Student: What surface of the target, a toxin, does this minibinder cover?
Target: MKYRLRRQAESDLVEIWNYTAVRWGMSQAERYVGQVLYMLDMLGGNPRLGSSASEVRSGYRKKAVGSHIIFYREDDGVIDVVRILHQRMDLQHHLNS
Starting binder: ESAEEYLRRLIRALRRAARGSRDPEAKAAILFDIRERAYVKSGNADREALRRARRIYRRMIRLYREKGLSFEEAAREVERELR

Predicted starting complex, target first:
């Protein structure tokens, strides 16, 4: 495995699925979550595809996908996915919990 | 989402996880977990469908790990068994 999700990041994906499915239907939720997982595969293959997010916490990186930002760090050759947050969220509040 | 639609969509997603993925087992585990949690959160999840989905997932993993099938082959096998 080239990446893993922290428990809260998995919960973030569940909420993204539910929101998308309610608003645009199951097929769109499948496509959008599929896009997020595809980006995670890409980051697992090349962690430098994201940019520094050190303004939030030292060692963090970020990568946008759709309307969300994947926050992650590299841990011994594996991508550790911390959160997947909507780009309009208060990032300091959600990441420092 | 009906019980039968949940199962059908789950198997389709798991089969697709193998295509183009460098780690299909890890991707499948994530897909299984988020789909199960979303189904439960809908408020109308069928307990039998949840148990059946877990059995299907565990069998796919066994076929992949122990019997040497590709993840796509394992998904086709469990899909056939649903009939």
């Amino acid at each position: 495995m080239k990446y893993r999700l922290r428990r809260q990041a998995e919960s973030d994906l569940v909420e993204i699925w539910n929101y998308t499915a309610v608003r645009w239907g199951m097929s769109q939720a499948e496509r959008y979550v599929g896009q997020v997982l595809y980006m995670l595969d890409m980051l697992g293959g090349n962690p430098r595809l994201g940019s520094s997010a050190s303004e939030v916490r030292s060692g963090y990186r970020k990568k946008a996908v759709g309307s969300h930002i994947i926050f992650y760090r590299e841990d011994d050759g594996v991508i550790d996915v911390v959160r997947i947050l909507h780009q309009r969220m208060d990032l300091q509040h959600h990441l420092n919990s | 989402e009906s019980a039968e639609e949940y199962l059908r969509r789950l198997i389709r997603a798991l089969r697709r996880a193998a295509r183009g993925s460098r780690d299909p087992e890890a991707k499948a585990a994530i897909l299984f977990d988020i789909r199960e949690r979303a189904y439960v959160k809908s408020g109308n999840a069928d307990r039998e469908a949840l148990r059946r989905a877990r059995r299907i997932y565990r069998r796919m993993i066994r076929l992949y790990r122990e019997k040497g099938l590709s993840f796509e082959e394992a998904a086709r096998e469990v899909e056939r068994e649903l009939r």

Tutor: Mainly two helices, where the target's Val14, Trp17 and Leu37 form a hydrophobic patch bordered by acidic Glu10, Glu15, Glu30 and Asp41. The binder lays its second helix across them. All structures and binding effects here are computed, not measured.

Student: The starting design is our first incumbent, the best so far. After Lys27→Arg + Arg35→Phe, does the binder bind more or less avidly?

Tutor: Far less avidly, the predictions say. Lys27 forms a salt bridge with the target's Asp41, while Arg35 rests on its Trp17 and pairs with Glu30. The variant has no reliable pose. Arginine preserves the charge at 27, so I suspect phenylalanine, which cannot pair with Glu30.

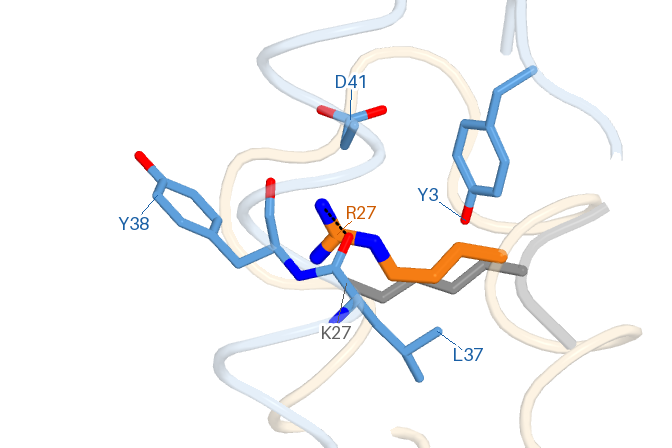
Lys27→Arg near the target's Tyr38 and Asp41, with the old side chain gray, the new one orange and target residues blue. These views use one predicted model apiece and draw its polar contacts as dashes; the text counts only contacts that most of the models share.

Student: Does Arg22→Leu + Arg37→Val bind more tightly or more loosely?

Tutor: Much more loosely, as modelled, with no dependable pose. Leucine removes a positive charge near the target's Lys2. But Arg37 pairs with the target's Glu10, hydrogen-bonds to Ser11 and lies against Val14, and valine cannot supply those polar contacts.

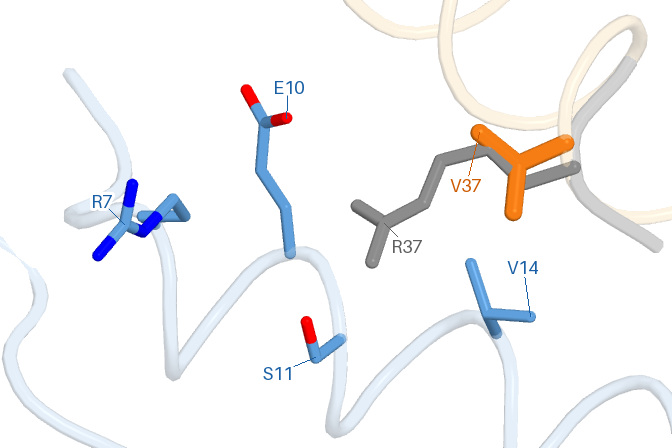
Arg37→Val overlaid on the incumbent's pose, near the target's Glu10, Ser11 and Val14.

Student: What is expected of Glu1→Val + Leu31→Glu + Arg35→Leu + Arg37→His?

Tutor: Likely severe impairment, and no settled pose. Glu1 originally touches the target's Met26, and Leu31 its Leu37. Putting a charge beside that leucine while removing both salt-bridging arginines offers several possible causes.

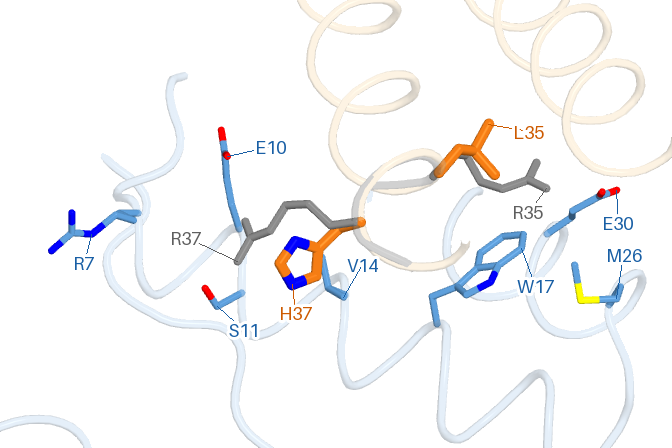
Arg37→His and Arg35→Leu overlaid on the incumbent's pose, near the target's Glu10, Trp17 and Glu30.

Student: Does Lys27→Arg + Leu31→Phe reduce affinity?

Tutor: No, predicted affinity rises greatly, making this the incumbent. Arg27 keeps the bridge to the target's Asp41 and adds packing on Tyr38. Phe31 reaches beyond the target's Leu37 to Trp17 and Glu30, so its broad ring plausibly fills the patch better. Elsewhere, the binder's Ala38 gains a backbone hydrogen bond to the target's Asn18, while Arg12 loses its bridge to Glu30. The two substitutions share the credit.

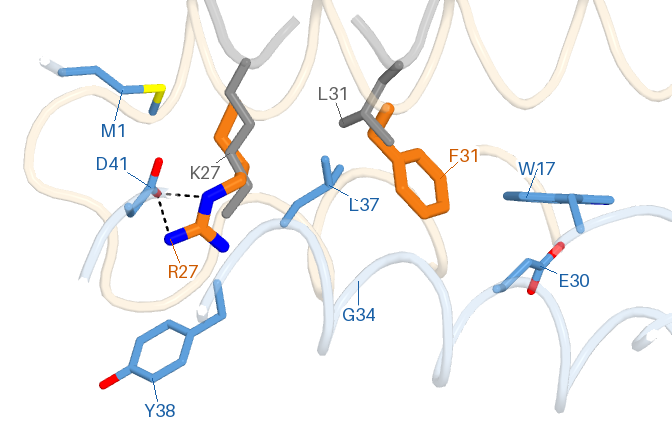
Lys27→Arg and Leu31→Phe among the target's Trp17, Leu37, Tyr38 and Asp41.

Student: After Ser21→Gly + Phe31→Ser, is binding more or less avid?

Tutor: Less avid, by prediction. Ser21 only grazes the target's Asp41, whereas Phe31 is central. Neither replacement holds a steady contact, and the binder sits differently, probably because serine is too small and polar to replace the ring.

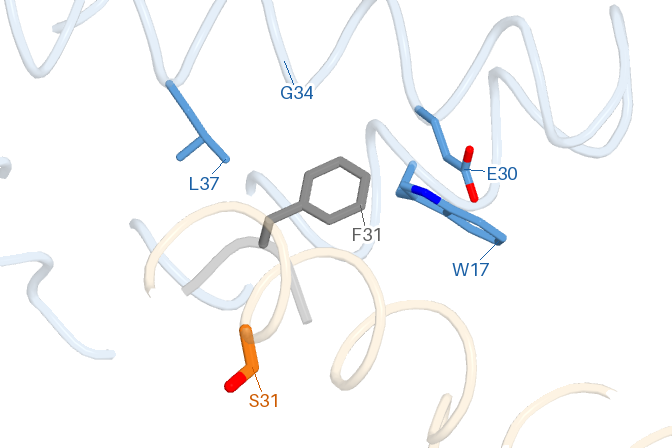
Phe31→Ser near the target's Trp17, Glu30 and Leu37.

Student: Is Arg9→Lys + Arg37→Val tighter or looser than the incumbent?

Tutor: Far looser in the modelling, with no trustworthy pose. Arg9 touches the target's Met26 and pairs with Glu30, and lysine at least retains the charge. Valine again forfeits the bridge to the target's Glu10, making it the likelier culprit.

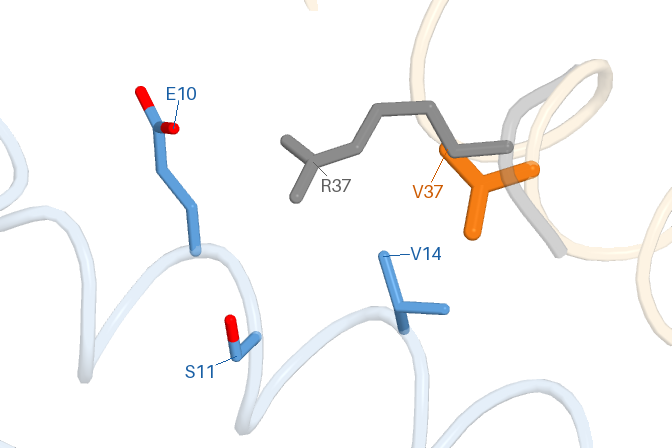
Arg37→Val overlaid on the incumbent's pose, beside the target's Glu10 and Val14.

Student: Give the expected outcome of Leu10→Met + Tyr39→Met + Arg52→Leu + Lys67→Glu.

Tutor: Likely improved, and all four pass into the new incumbent. None touches the target steadily, before or after. The binder's Ile34 gains packing on the target's Trp17, perhaps through a small shift of the helices, but the contacts don't reveal which substitution helps.

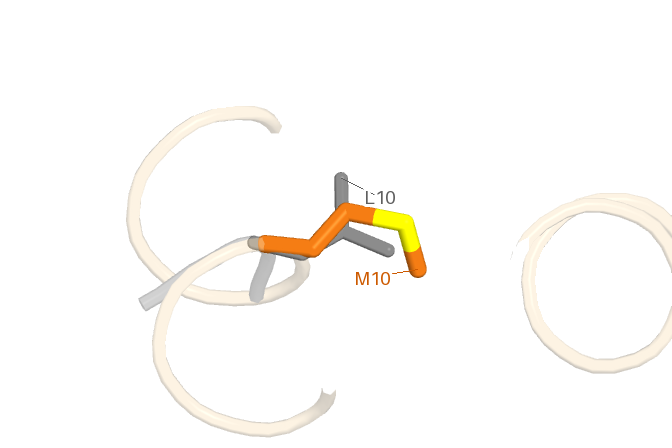
Leu10→Met, with no target residue close enough to draw.

Student: Does Arg35→Met + Arg51→Glu reduce affinity?

Tutor: Yes, computed affinity falls sharply. Methionine still rests on the target's Trp17, and position 51 makes no steady contact either way. However, Arg27 loses the target's Leu37 and Ile34 loses Trp17. Removing positive charge may also hurt against this acidic surface.

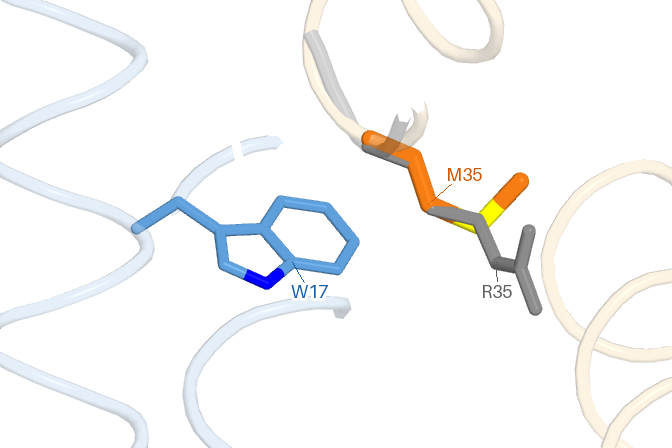
Arg35→Met beside the target's Trp17.

Student: After Arg9→His + Ser21→Asn + Arg27→Phe + Ile34→Trp, is binding more or less avid?

Tutor: Far less avid, the model suggests, and no clear pose emerges. Positions 9 and 21 are marginal contacts in the incumbent. Phenylalanine cannot bridge to the target's Asp41, and tryptophan may be too bulky where Ile34 nestles against Glu10, Leu13, Val14 and Trp17.

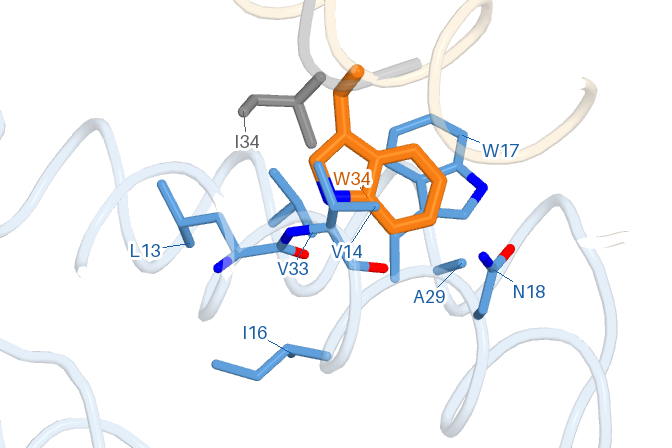
Ile34→Trp overlaid on the incumbent's pose, among the target's Leu13, Val14 and Trp17.

Student: Does Arg9→Tyr + Phe31→Met + Arg35→Ile + Ala38→Leu bind more tightly or more loosely?

Tutor: Much more loosely, by prediction, without a convincing pose. Phe31, Arg35 and Ala38 all touch the target's Trp17. Their replacements are hydrophobic, so shape may matter as much as greasiness, though the causes can't be separated.

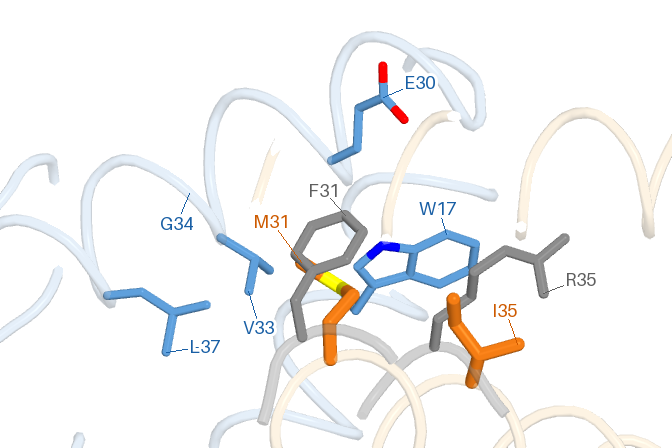
Phe31→Met and Arg35→Ile near the target's Trp17, Glu30 and Leu37.

Student: What is the expectation for Arg27→Glu + Arg35→Gln + Arg37→Glu + Ala38→Phe?

Tutor: Likely a large loss, with the pose unresolved. The new glutamates would face the target's Asp41 and Glu10, turning attraction into repulsion. Phenylalanine may also crowd the spot where Ala38 approaches the target's Trp17 and Asn18.

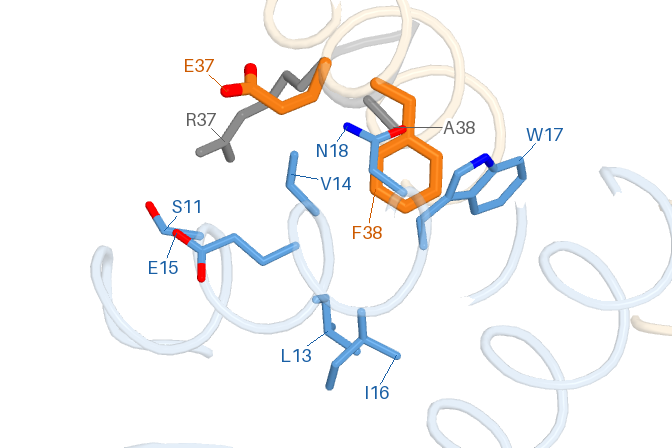
Ala38→Phe and Arg37→Glu overlaid on the incumbent's pose, near the target's Val14, Trp17 and Asn18.

Student: Does Ala26→Met + Arg37→Asn reduce affinity?

Tutor: Yes, predicted affinity decreases. Ala26 just brushes the target's Met1, while methionine reaches its Tyr3. Asn37 still touches the target's Val14 but loses the Glu10 bridge, and Ile34 slips off Trp17. Those losses seem to outweigh the new packing.

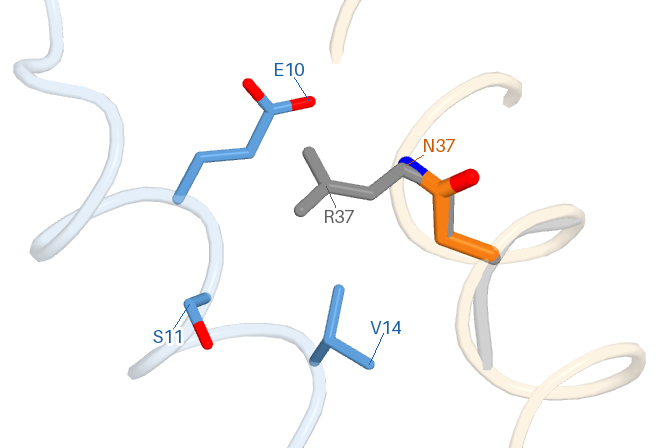
Arg37→Asn near the target's Glu10, Ser11 and Val14.

Student: After Ile34→Val + Arg35→Met, is binding more or less avid?

Tutor: Less avid, as computed. The shorter valine keeps the target's Leu13, Val14 and Trp17 but no longer reaches Glu10. Met35 keeps Trp17 but lacks arginine's charge. Either change could contribute.

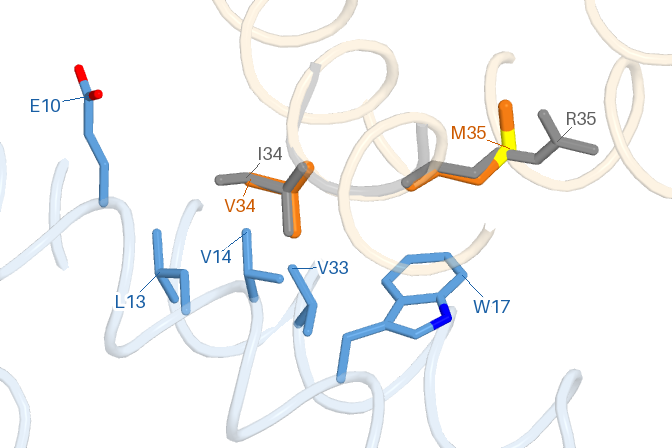
Ile34→Val and Arg35→Met near the target's Glu10, Val14 and Trp17.

Student: Is Arg35→Met + Arg62→Tyr tighter or looser?

Tutor: Looser, according to the model. Position 62 has no steady target contact, and Met35 again touches the target's Trp17, so contacts alone don't explain it. Since every Met35 variant falls behind, I infer that arginine offers something more, perhaps attraction between its cation and the aromatic ring.

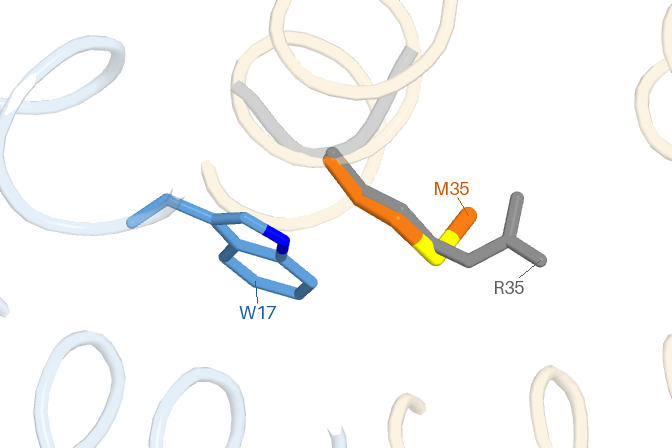
Arg35→Met next to the target's Trp17.

Student: Give the expected result of Arg16→His + Ser21→His.

Tutor: Likely much impaired. Arg16 lies against the target's Arg31 despite their like charges, and histidine gives up that contact. His21 gains a hydrogen bond to the target's Asp41. Both look chemically reasonable, so the contacts leave so large a drop unexplained.

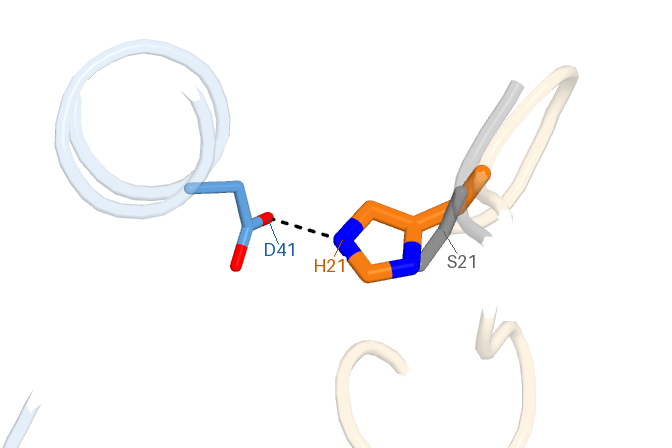
Ser21→His beside the target's Asp41.

Student: Does Arg16→Tyr + Ala26→Ile + Phe31→His + Ile34→Asn reduce affinity?

Tutor: Yes, predicted affinity drops steeply, and no firm pose remains. Positions 16 and 26 lie at the rim, but Phe31 and Ile34 cover the target's hydrophobic patch. Polar replacements there would probably shed water without finding good hydrogen-bond partners.

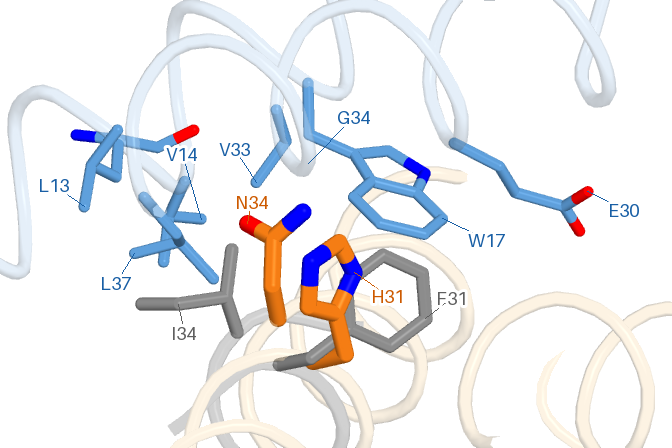
Ile34→Asn and Phe31→His overlaid on the incumbent's pose, near the target's Val14, Trp17 and Leu37.

Student: After Arg37→Pro + Leu50→Val, is binding more or less avid?

Tutor: Less avid, the predictions indicate. Proline loses the bridge to the target's Glu10, scarcely reaches Val14 and may distort the helix. Ile34 trades the target's Trp17 for Val33, suggesting a shifted fit. Position 50 has no steady target contact either way.

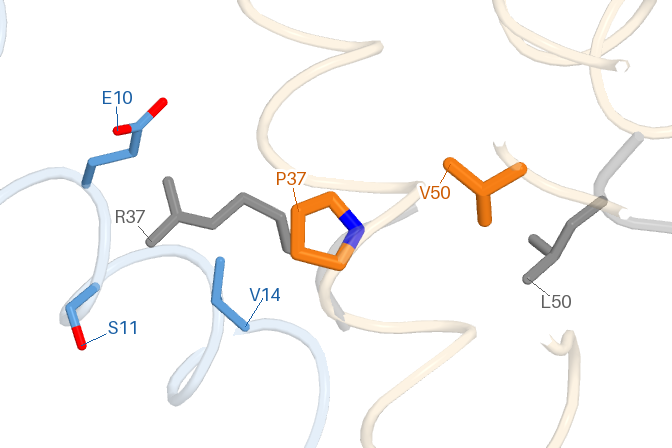
Arg37→Pro and Leu50→Val, with the target's Glu10, Ser11 and Val14.

Student: Which design comes out best overall?

Tutor: The one carrying Lys27→Arg + Leu31→Phe and Leu10→Met + Tyr39→Met + Arg52→Leu + Lys67→Glu. It is predicted to bind far better than the start, with a confidently modelled interface.
Final binder: ESAEEYLRRMIRALRRAARGSRDPEARAAIFFDIRERAMVKSGNADREALRLARRIYRRMIRLYREEGLSFEEAAREVERELR

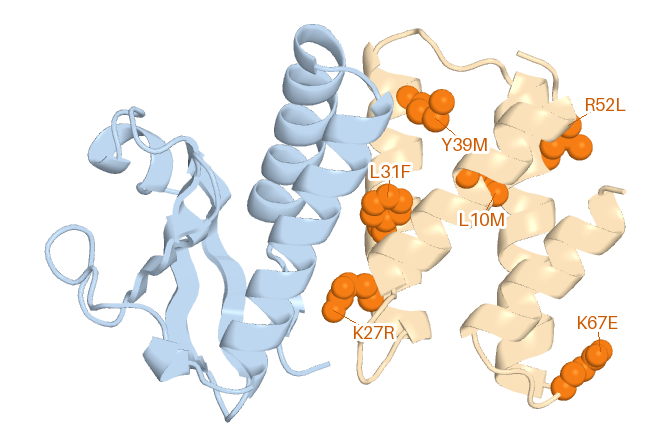
The final complex, with the target pale blue, the binder pale orange and side chains that differ from the start as orange spheres.

Student: What does this target want from a binder?

Tutor: The predictions favor a helix with a hydrophobic center and positively charged edges. In the center, they favor aromatic Phe31 against the target's Trp17 and Leu37, branched Ile34 against Leu13, Val14 and Trp17, and small Ala38 near Asn18. Ile30, never varied, adds packing on the target's Tyr3 and Leu37. Around these, Arg27, Arg37 and the also unvaried Lys41 pair with the target's Asp41, Glu10 and Glu15 respectively, while Arg35 lies on Trp17.

They disfavor polar residues at binder positions 31 and 34, extra bulk at 34 or 38, and losing the positive charge at 27, 35 or 37. Because every variant combines substitutions, these preferences remain inferences, best supported at 35 and 37.